Fitting a nanobody to a GntR regulator-like protein

This site, on a GntR regulator-like protein from Pseudomonadota, mixes greasy side chains with charged and polar groups across a set of helices and loops. A binder has to cover the hydrophobic parts while replacing the hydrogen bonds that buried polar groups would otherwise make with water. All structures and outcomes here are computed, and no statement about binding has been tested by experiment.

Target sequence: MHSTTSKRAAILAMQPLYLQIKDDIRANIVEGTYKADDKLPSEHEMVLMYNASRTTIRQSIKDLQNEGLVYTIPGKGTFISRPKVSQTLLSLQGFGEAMSPNGHETYSTIISQRYGIADKLVQNKLRLTQSQIFELQRIRYLDREPISLDVTYLPSDVGSKLENEDLTGKDLFMLLESRLGIALGNAEVQLEAILAGDNLAHLLNIEQGSPILRMERLTYTSLGVPLDFEYLYYRGDYLKYSLLLSRHGG

Starting nanobody sequence: EVQLVESGGGLVQPGGSLRLSCAASGFTISKYFMSWVRQAPGKGLEWIGRIALLGRTQYNPSLKSLVTISRDNSKNTLYLQMNSLRAEDTATYYCARAKVVSDSDGTEKLAFDYWGQGTTVTVSS

Structure prediction before any mutation:
């Protein structure tokens, strides 16, 4: 009764095998069965496992590579990629503020915290009448990985109100708002790609020459007064930004 | 000898739920793509869905919200959970094992090589 009809129904309902294998592997990556840097079974092992041709397996793996889910090291195999954490640039958020709702564990270590002399660029950005500045340098951690070096410049009178606060466990924007009573407004942001120099590579536990997303951020109070000027050096393999832009009709 | 034996069918009221079982022998179900297919009286075969080797399920879009396919590898058994059953879900339900075949352009696809006698589900008030 069913031999001819069953074959036709199955064929009509099925996608090509390489897509089904790709989706099977992707689900295990997304669900965490395969973890970052885990080695996938070899092509030969997958040919046997799925009873599929080498061409089918290669096509599945190529598609996963194009989606950024795996990477291949010649002579060593195919490995699960580390997914980037995606952040929006639509609103002004501190690092801990942006990461905590997604269940990420955040903290910082202080590299330096000092009063210094602002160079002319920093003095102009913050509209300072005197050259004294509060400088804070921190390594930001996400899920126990160093992810950025943050260099923060504040007017010295603002910095003096923060010097006894917990700058390792608390978000700087939260401290400015809740402890100092300073209402935050807009920020100006510039982003660029750079390569990690020796010092930055050491601080972030990455290879020299690794990609870095460098953000320059100038944050204003709600009254339009410059408050906080920062250079933020994010690991390019760990974080990406996204935003939705509209075309104005005019 | 490869055998697939479906069970768990019967009479059920509209809105009810039912879980079908497919006991496999002669092979290990986790090494094959396994499918559920149904045939309503006077109708052709309708593919319900499948489970892949690593556990990924895929469903007929028209049935996706109504069914769940699972398996218990220790019992070598495939399951079909059906919820919110209606009269149009009255059918004989089959489980099937798939093998890889090539079409004329070399694209690999799945085709059934073994399936069971089926279990009948009747939904009536």
């Amino acid at each position: 009764m069913h031999s001819t009809t069953s074959k036709r129904a199955a064929i009509l309902a099925m996608q090509p095998l390489y897509l089904q294998i790709k989706d099977d592997i992707r689900a295990n990556i997304v669900e965490g069965t395969y973890k970052a840097d885990d080695k996938l079974p070899s092509e030969h092992e997958m040919v046997l496992m799925y009873n599929a041709s080498r061409t089918t397996i290669r096509q599945s793996i190529k598609d996963l590579q194009n989606e950024g889910l795996v990477y291949t090291i010649p002579g060593k195999g195919t490995f699960i990629s580390r997914p980037k954490v995606s952040q929006t640039l639509l609103s002004l958020q501190g690092f801990g503020e942006a990461m905590s709702p997604n269940g990420h564990e955040t903290y910082s270590t202080i590299i330096s915290q000092r009063y210094g002399i602002a160079d002319k660029l920093v003095q102009n950005k913050l509209r300072l009448t005197q050259s004294q500045i509060f400088e804070l340098q921190r390594i930001r951690y996400l899920d126990r990985e160093p992810i950025s070096l943050d260099v923060t410049y504040l007017p010295s009178d603002v910095g003096s109100k923060l010097e006894n606060e917990d700058l390792t466990g608390k978000d700087l924007f939260m401290l400015l708002e809740s402890r100092l009573g300073i209402a935050l407004g807009n920020a100006e942001v510039q982003l660029e790609a750079i390569l990690a120099g020796d010092n930055l590579a050491h601080l972030l536990n990455i290879e020299q020459g690794s990609p870095i997303l460098r953000m320059e951020r100038l944050t204003y109070t709600s009254l339009g007064v410059p408050l906080d000027f920062e250079y933020l050096y994010y690991r390019g393999d760990y974080l990406k930004y996204s935003l939705l832009l509209s075309r104005h009709g005019g | 000898e490869v055998q697939l034996v479906e069970s768990g069918g019967g009479l059920v009221q509209p809105g009810g739920s039912l879980r079908l079982s497919c006991a496999a022998s002669g092979f290990t179900i986790s090494k094959y793509f396994m499918s559920w297919v149904r045939q309503a009286p006077g109708k052709g075969l309708e593919w319900i869905g499948r489970i892949a080797l690593l556990g990924r399920t895929q469903y007929n879009p028209s049935l996706k919200s109504l069914v769940t396919i699972s398996r218990d590898n220790s019992k070598n058994t495939l399951y079909l959970q059906m919820n919110s059953l209606r009269a149009e879900d009255t059918a004989t339900y089959y489980c099937a094992r798939a093998k890889v075949v090539s079409d004329s352009d070399g694209t690999e696809k799945l085709a059934f090589d073994y399936w069971g006698q089926g279990t009948t589900v009747t939904v009536s008030s």

Residues are numbered sequentially along each chain, without an antibody scheme. Initially, the nanobody's CDR2 lies around target Asp24, its CDR3 surrounds target Leu17, and its CDR1 Phe33 touches target Leu17, Gln20 and Tyr50. Each step makes a swap in the nanobody and is compared with the reference, the best design so far.

Val100→Leu, in CDR3, is predicted to weaken binding and is dropped. Valine rests against target Leu17, whereas the leucine variant cannot be placed reliably on the target. The longer side chain may crowd a snug spot.

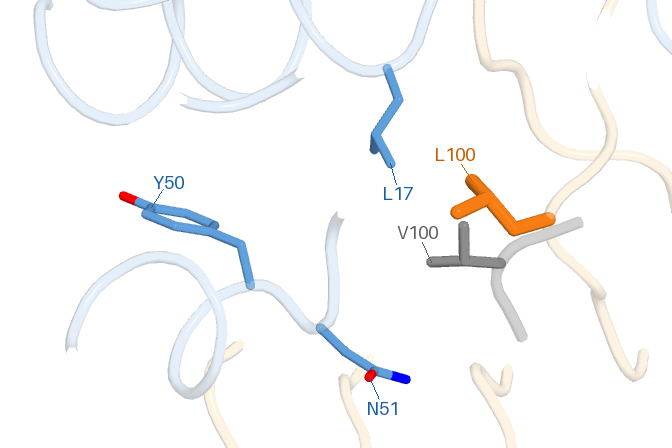
Val100→Leu near target Leu17, Tyr50 and Asn51, with the old side chain gray, the new one orange and target residues blue. Throughout, dashed lines are the polar contacts of just the one model drawn; the text counts only contacts that most of the models share.

Glu108→Val, also in CDR3, is disfavored by the calculation, so glutamate stays. It pairs backbone to backbone with target Leu17 and hydrogen-bonds to target Ser53 and Thr56. Valine's side chain cannot accept hydrogen bonds, which may be why no dependable binding arrangement emerges.

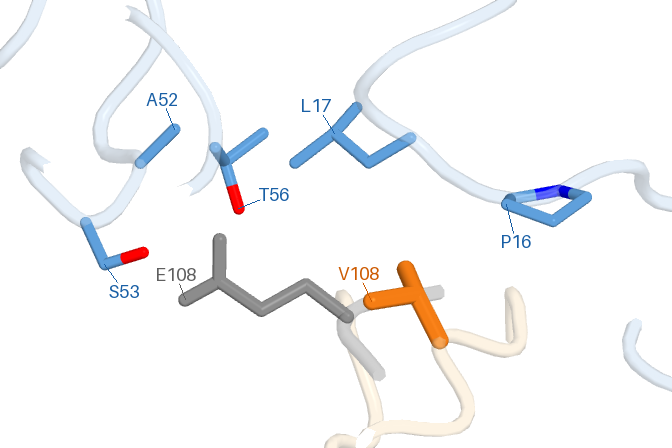
Glu108→Val, overlaid on the earlier pose, with target Leu17, Ser53 and Thr56.

Lys109→Tyr is predicted to be beneficial and enters the reference. The CDR3 lysine only grazes target Pro16 and Leu17. With tyrosine, the nanobody shifts and the residue lies against target Ala13, Gln15 and Pro16. A flat ring plausibly covers this stretch better, as aromatic faces often pair well with proline.

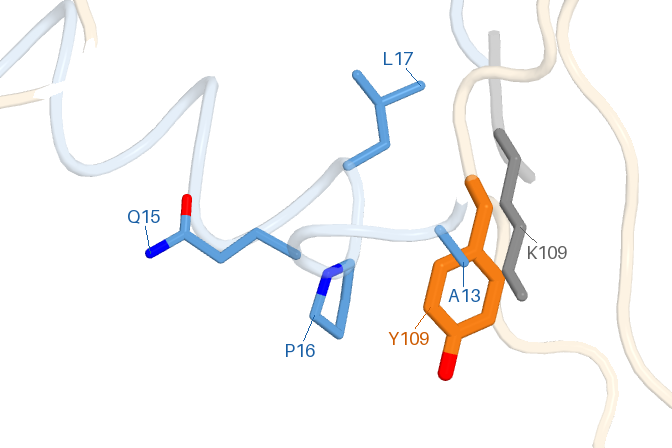
Lys109→Tyr with target Ala13, Gln15, Pro16 and Leu17.

Val100→Phe is predicted to be strongly deleterious and is set aside. Valine's contact with target Leu17 gives way to an uncertain placement of the whole nanobody. As with leucine, excess bulk is a likely cause.

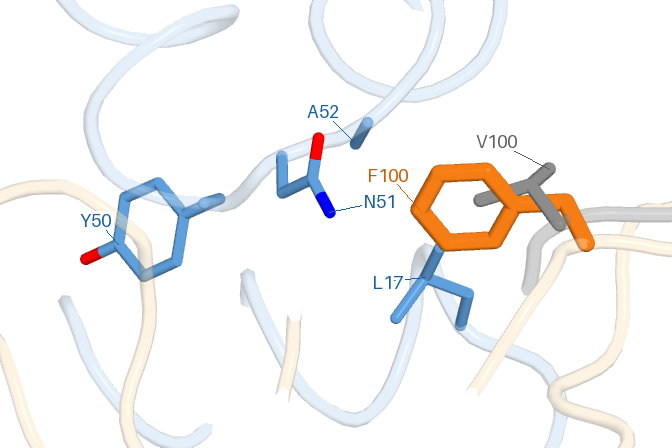
Val100→Phe with target Leu17, Tyr50, Asn51 and Ala52.

For Tyr109→Ile, the prediction is weaker binding, and tyrosine remains. Isoleucine still touches target Pro16 but loses Ala13 and Gln15, suggesting that hydrophobicity cannot replace reach and breadth here.

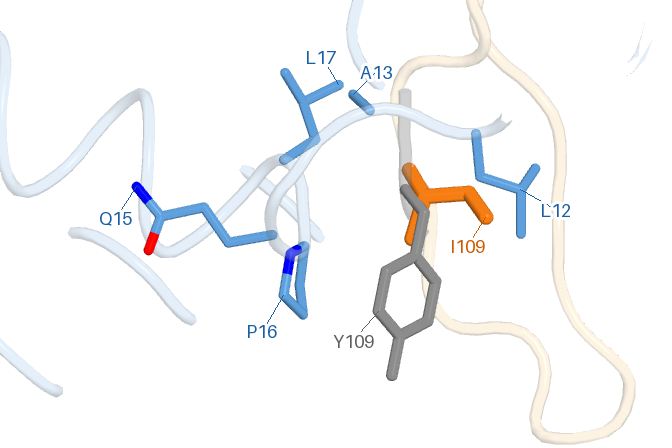
Tyr109→Ile with target Ala13, Gln15 and Pro16.

Tyr114→Gln is predicted to be neutral, leaving the reference unchanged. Neither residue at this CDR3 position makes lasting contact with the target. Elsewhere, nanobody Arg56 meets target Met49 and nanobody Gln58 meets target Asp24, without evident benefit.

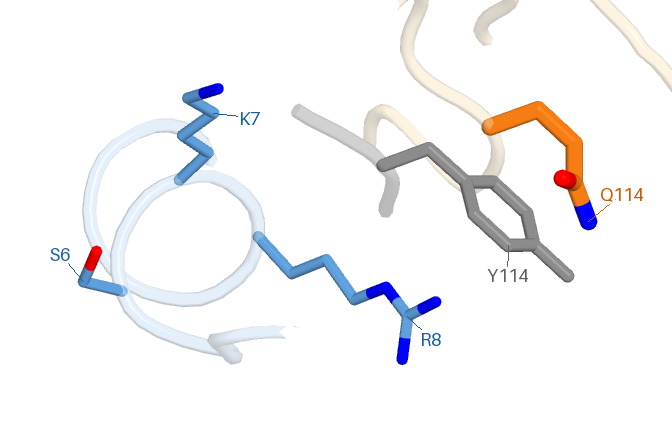
Tyr114→Gln with target Ser6, Lys7 and Arg8.

Leu53→Ile, in CDR2, is predicted to strengthen binding and is carried forward. Leucine leans on target Asn51. In a shifted pose, isoleucine lies against target Tyr50 and its backbone hydrogen-bonds to target Asp24. Nanobody Phe33 regains target Leu17 and Gln20, and nanobody Ala52 settles against Asp24, although nanobody Arg56 loses its salt bridge to that aspartate. Branching nearer the backbone may help the loop seat itself.

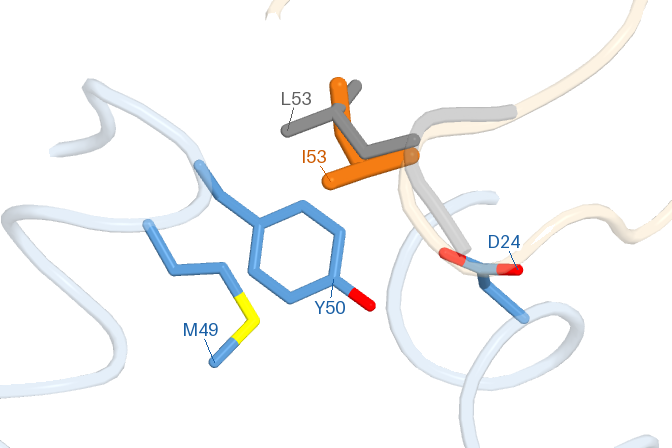
Leu53→Ile, with the old binder overlaid on the new pose, near target Asp24, Met49 and Tyr50.

Leu54→Phe is predicted to be deleterious and is not kept. This CDR2 leucine nestles among target Asp24, Ile25, Asn28, Tyr34 and Tyr50, its backbone bonded to Asp24. Phenylalanine instead meets target Leu48 and Met49, and as the nanobody moves, its Ala52 and Gly55 also lose Asp24. The rigid ring probably does not fit leucine's niche.

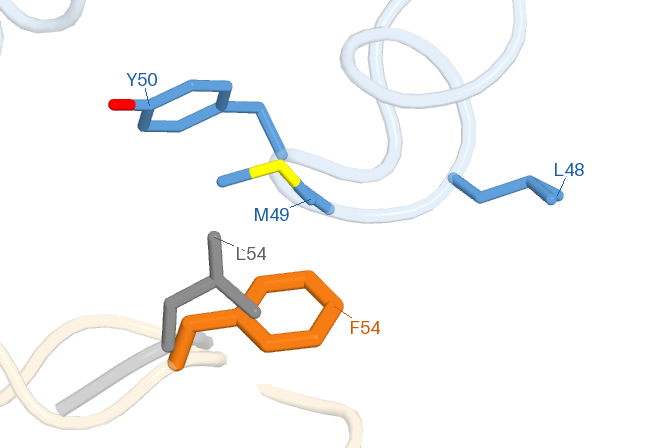
Leu54→Phe, with the old binder overlaid on the new pose, near target Leu48, Met49 and Tyr50.

Gly55→Leu, next along CDR2, is disfavored by the calculation, so the reference stands. Glycine's backbone hydrogen-bonds to target Asp24, while leucine finds no stable partner. The pose changes, and nanobody Leu54 also loses its backbone bond to Asp24. Glycine may permit a turn that other residues adopt poorly.

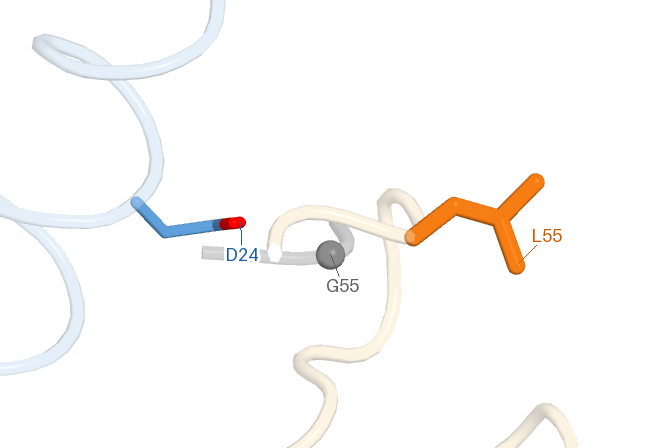
Gly55→Leu with target Asp24.

Phe112→Leu, in CDR3, is favored by the calculation and joins the reference. Phenylalanine by now only brushes target Ala9, and leucine has no persistent contact. A hydrogen bond appears between nanobody Gln58 and target Gln15, but the local contacts do not explain the gain.

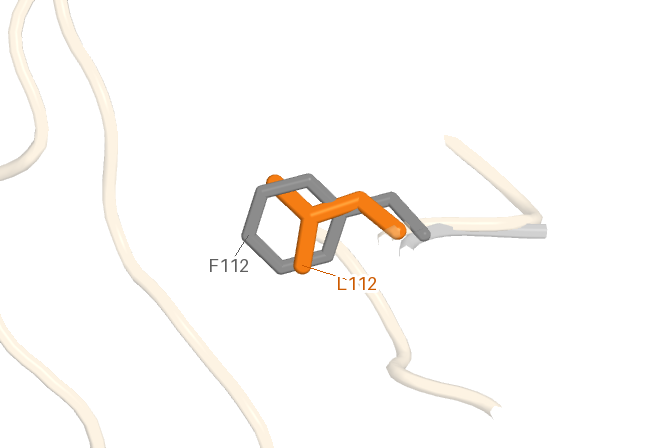
Phe112→Leu, with the old binder overlaid on the new pose and no target residue close enough to draw.

Gly55→Tyr is predicted to weaken binding greatly, and glycine stays. The backbone bond to target Asp24 again disappears, and nanobody Phe33 and Ala52 lose contacts as the framework moves against target Arg8 and Ile11. With aliphatic and aromatic replacements both disfavored, the loop seems to need glycine's small size or flexibility.

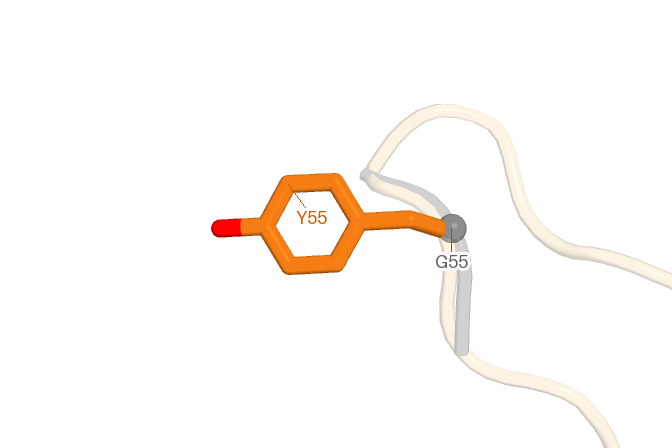
Gly55→Tyr, with the old binder overlaid on the new pose and no target residue within drawing range.

Gln58→Tyr, in CDR2, is predicted to be deleterious and is discarded. Glutamine hydrogen-bonds to target Gln15, whereas tyrosine bonds to the backbone of target Gln20 and touches target Asp23. The contacts alone do not show why this trade is unfavorable.

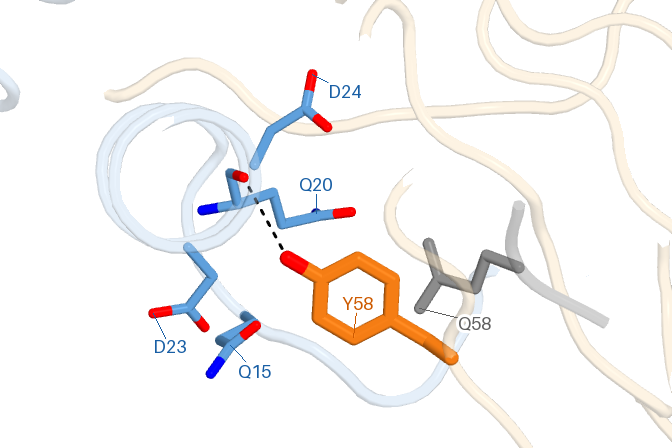
Gln58→Tyr with target Gln15, Gln20, Asp23 and Asp24.

Tyr109→Arg leaves predicted binding about the same, so the reference keeps tyrosine. Arginine exchanges contact with target Gln15 and Pro16 for a hydrogen bond to the backbone of target Met14, and nanobody Gln58 loses its bond to Gln15. The new bond may roughly offset these losses.

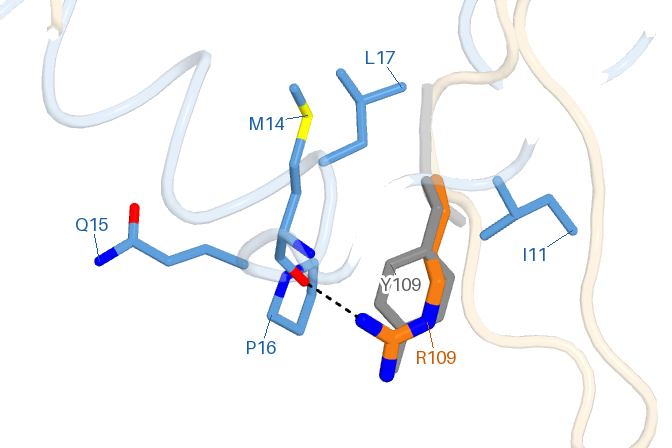
Tyr109→Arg, with the old binder overlaid on the new pose, near target Met14, Gln15 and Pro16.

Ala52→Gly, in CDR2, is heavily disfavored by the calculation and is dropped. Alanine sits against target Asp24, but glycine holds no contact. In the altered pose, nanobody Ile53 loses its backbone bond to Asp24, and nanobody Phe33 leaves target Leu17 and Gln20. The methyl group may both fill a small space and restrain the loop.

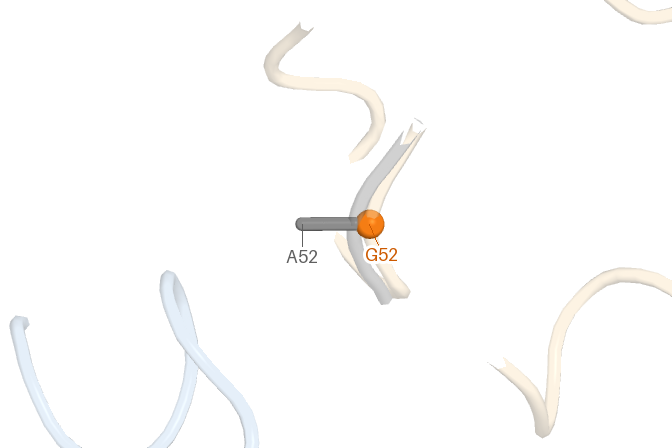
Ala52→Gly, with the old binder overlaid on the new pose and no target residue near enough to show.

Val100→Leu, now made in the current reference, is predicted to weaken binding sharply, and valine is retained. It still touches target Leu17, and leucine again leaves the complex ill-defined. The intervening swaps apparently create no extra room.

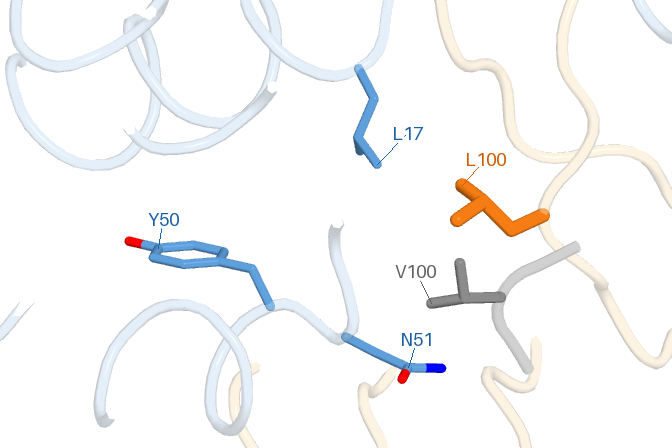
Val100→Leu with target Leu17, Tyr50 and Asn51.

Arg56→Gly, in CDR2, is predicted to be beneficial and is adopted. Glycine gives up arginine's packing against target Asp24 and Ala27 but preserves the backbone bond to Asp24. The nanobody repositions, bringing its Trp47 to target Leu12, its Glu108 to target Ala52 and its Tyr109 to target Ala13, while its Leu54 loses packing against target Ile25 and Asn28. Backbone placement seems to matter more here than an opposite charge beside the aspartate.

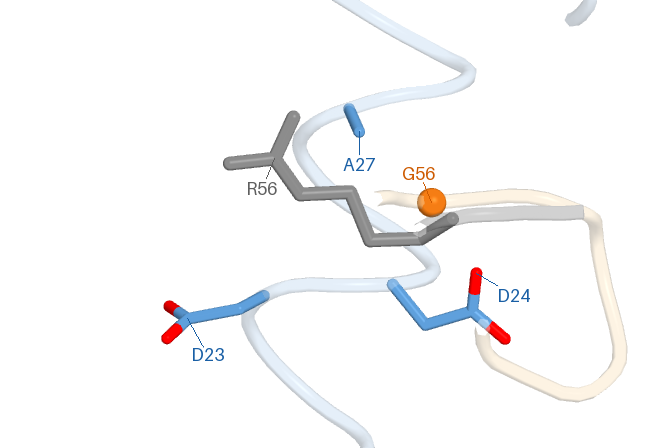
Arg56→Gly with target Asp23, Asp24 and Ala27.

The best design in the series is Leu53→Ile + Arg56→Gly + Lys109→Tyr + Phe112→Leu. The calculation favors it far above the start and models its interface with confidence.

Final sequence: EVQLVESGGGLVQPGGSLRLSCAASGFTISKYFMSWVRQAPGKGLEWIGRIAILGGTQYNPSLKSLVTISRDNSKNTLYLQMNSLRAEDTATYYCARAKVVSDSDGTEYLALDYWGQGTTVTVSS

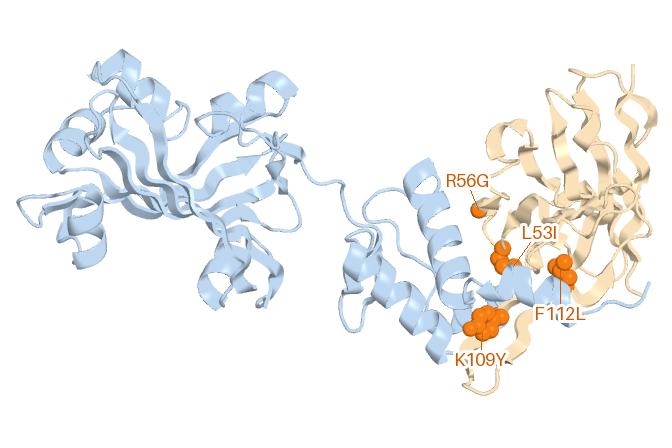
The whole final complex, with the target pale blue, the binder pale orange and side chains that differ from the start as orange spheres.

The predictions favor a binder that meets target Asp24 with backbone hydrogen bonds, supplied here by CDR2 residues 53 to 56. That loop does best with a small alanine at 52, a beta-branched isoleucine at 53, leucine at 54 and glycines at 55 and 56. Nearby, nanobody Arg50 and Gln58 hydrogen-bond to target Gln20 and Gln15 respectively, though Arg50 is never varied.

Around target Leu17, the predictions favor the nanobody's compact Val100, accompanied by the untested Phe33 and Leu110, and its Glu108 as a partner for target Ser53 and Thr56. Nanobody position 109 suits a long side chain with a flat end, either tyrosine or arginine. Leucine is preferred to phenylalanine at 112, and in the final model it touches target Arg8 and Leu12. The swaps to avoid, by these calculations, add bulk at nanobody positions 54, 55, 58 or 100, remove the methyl at 52, or put a short hydrophobic side chain at 108 or 109.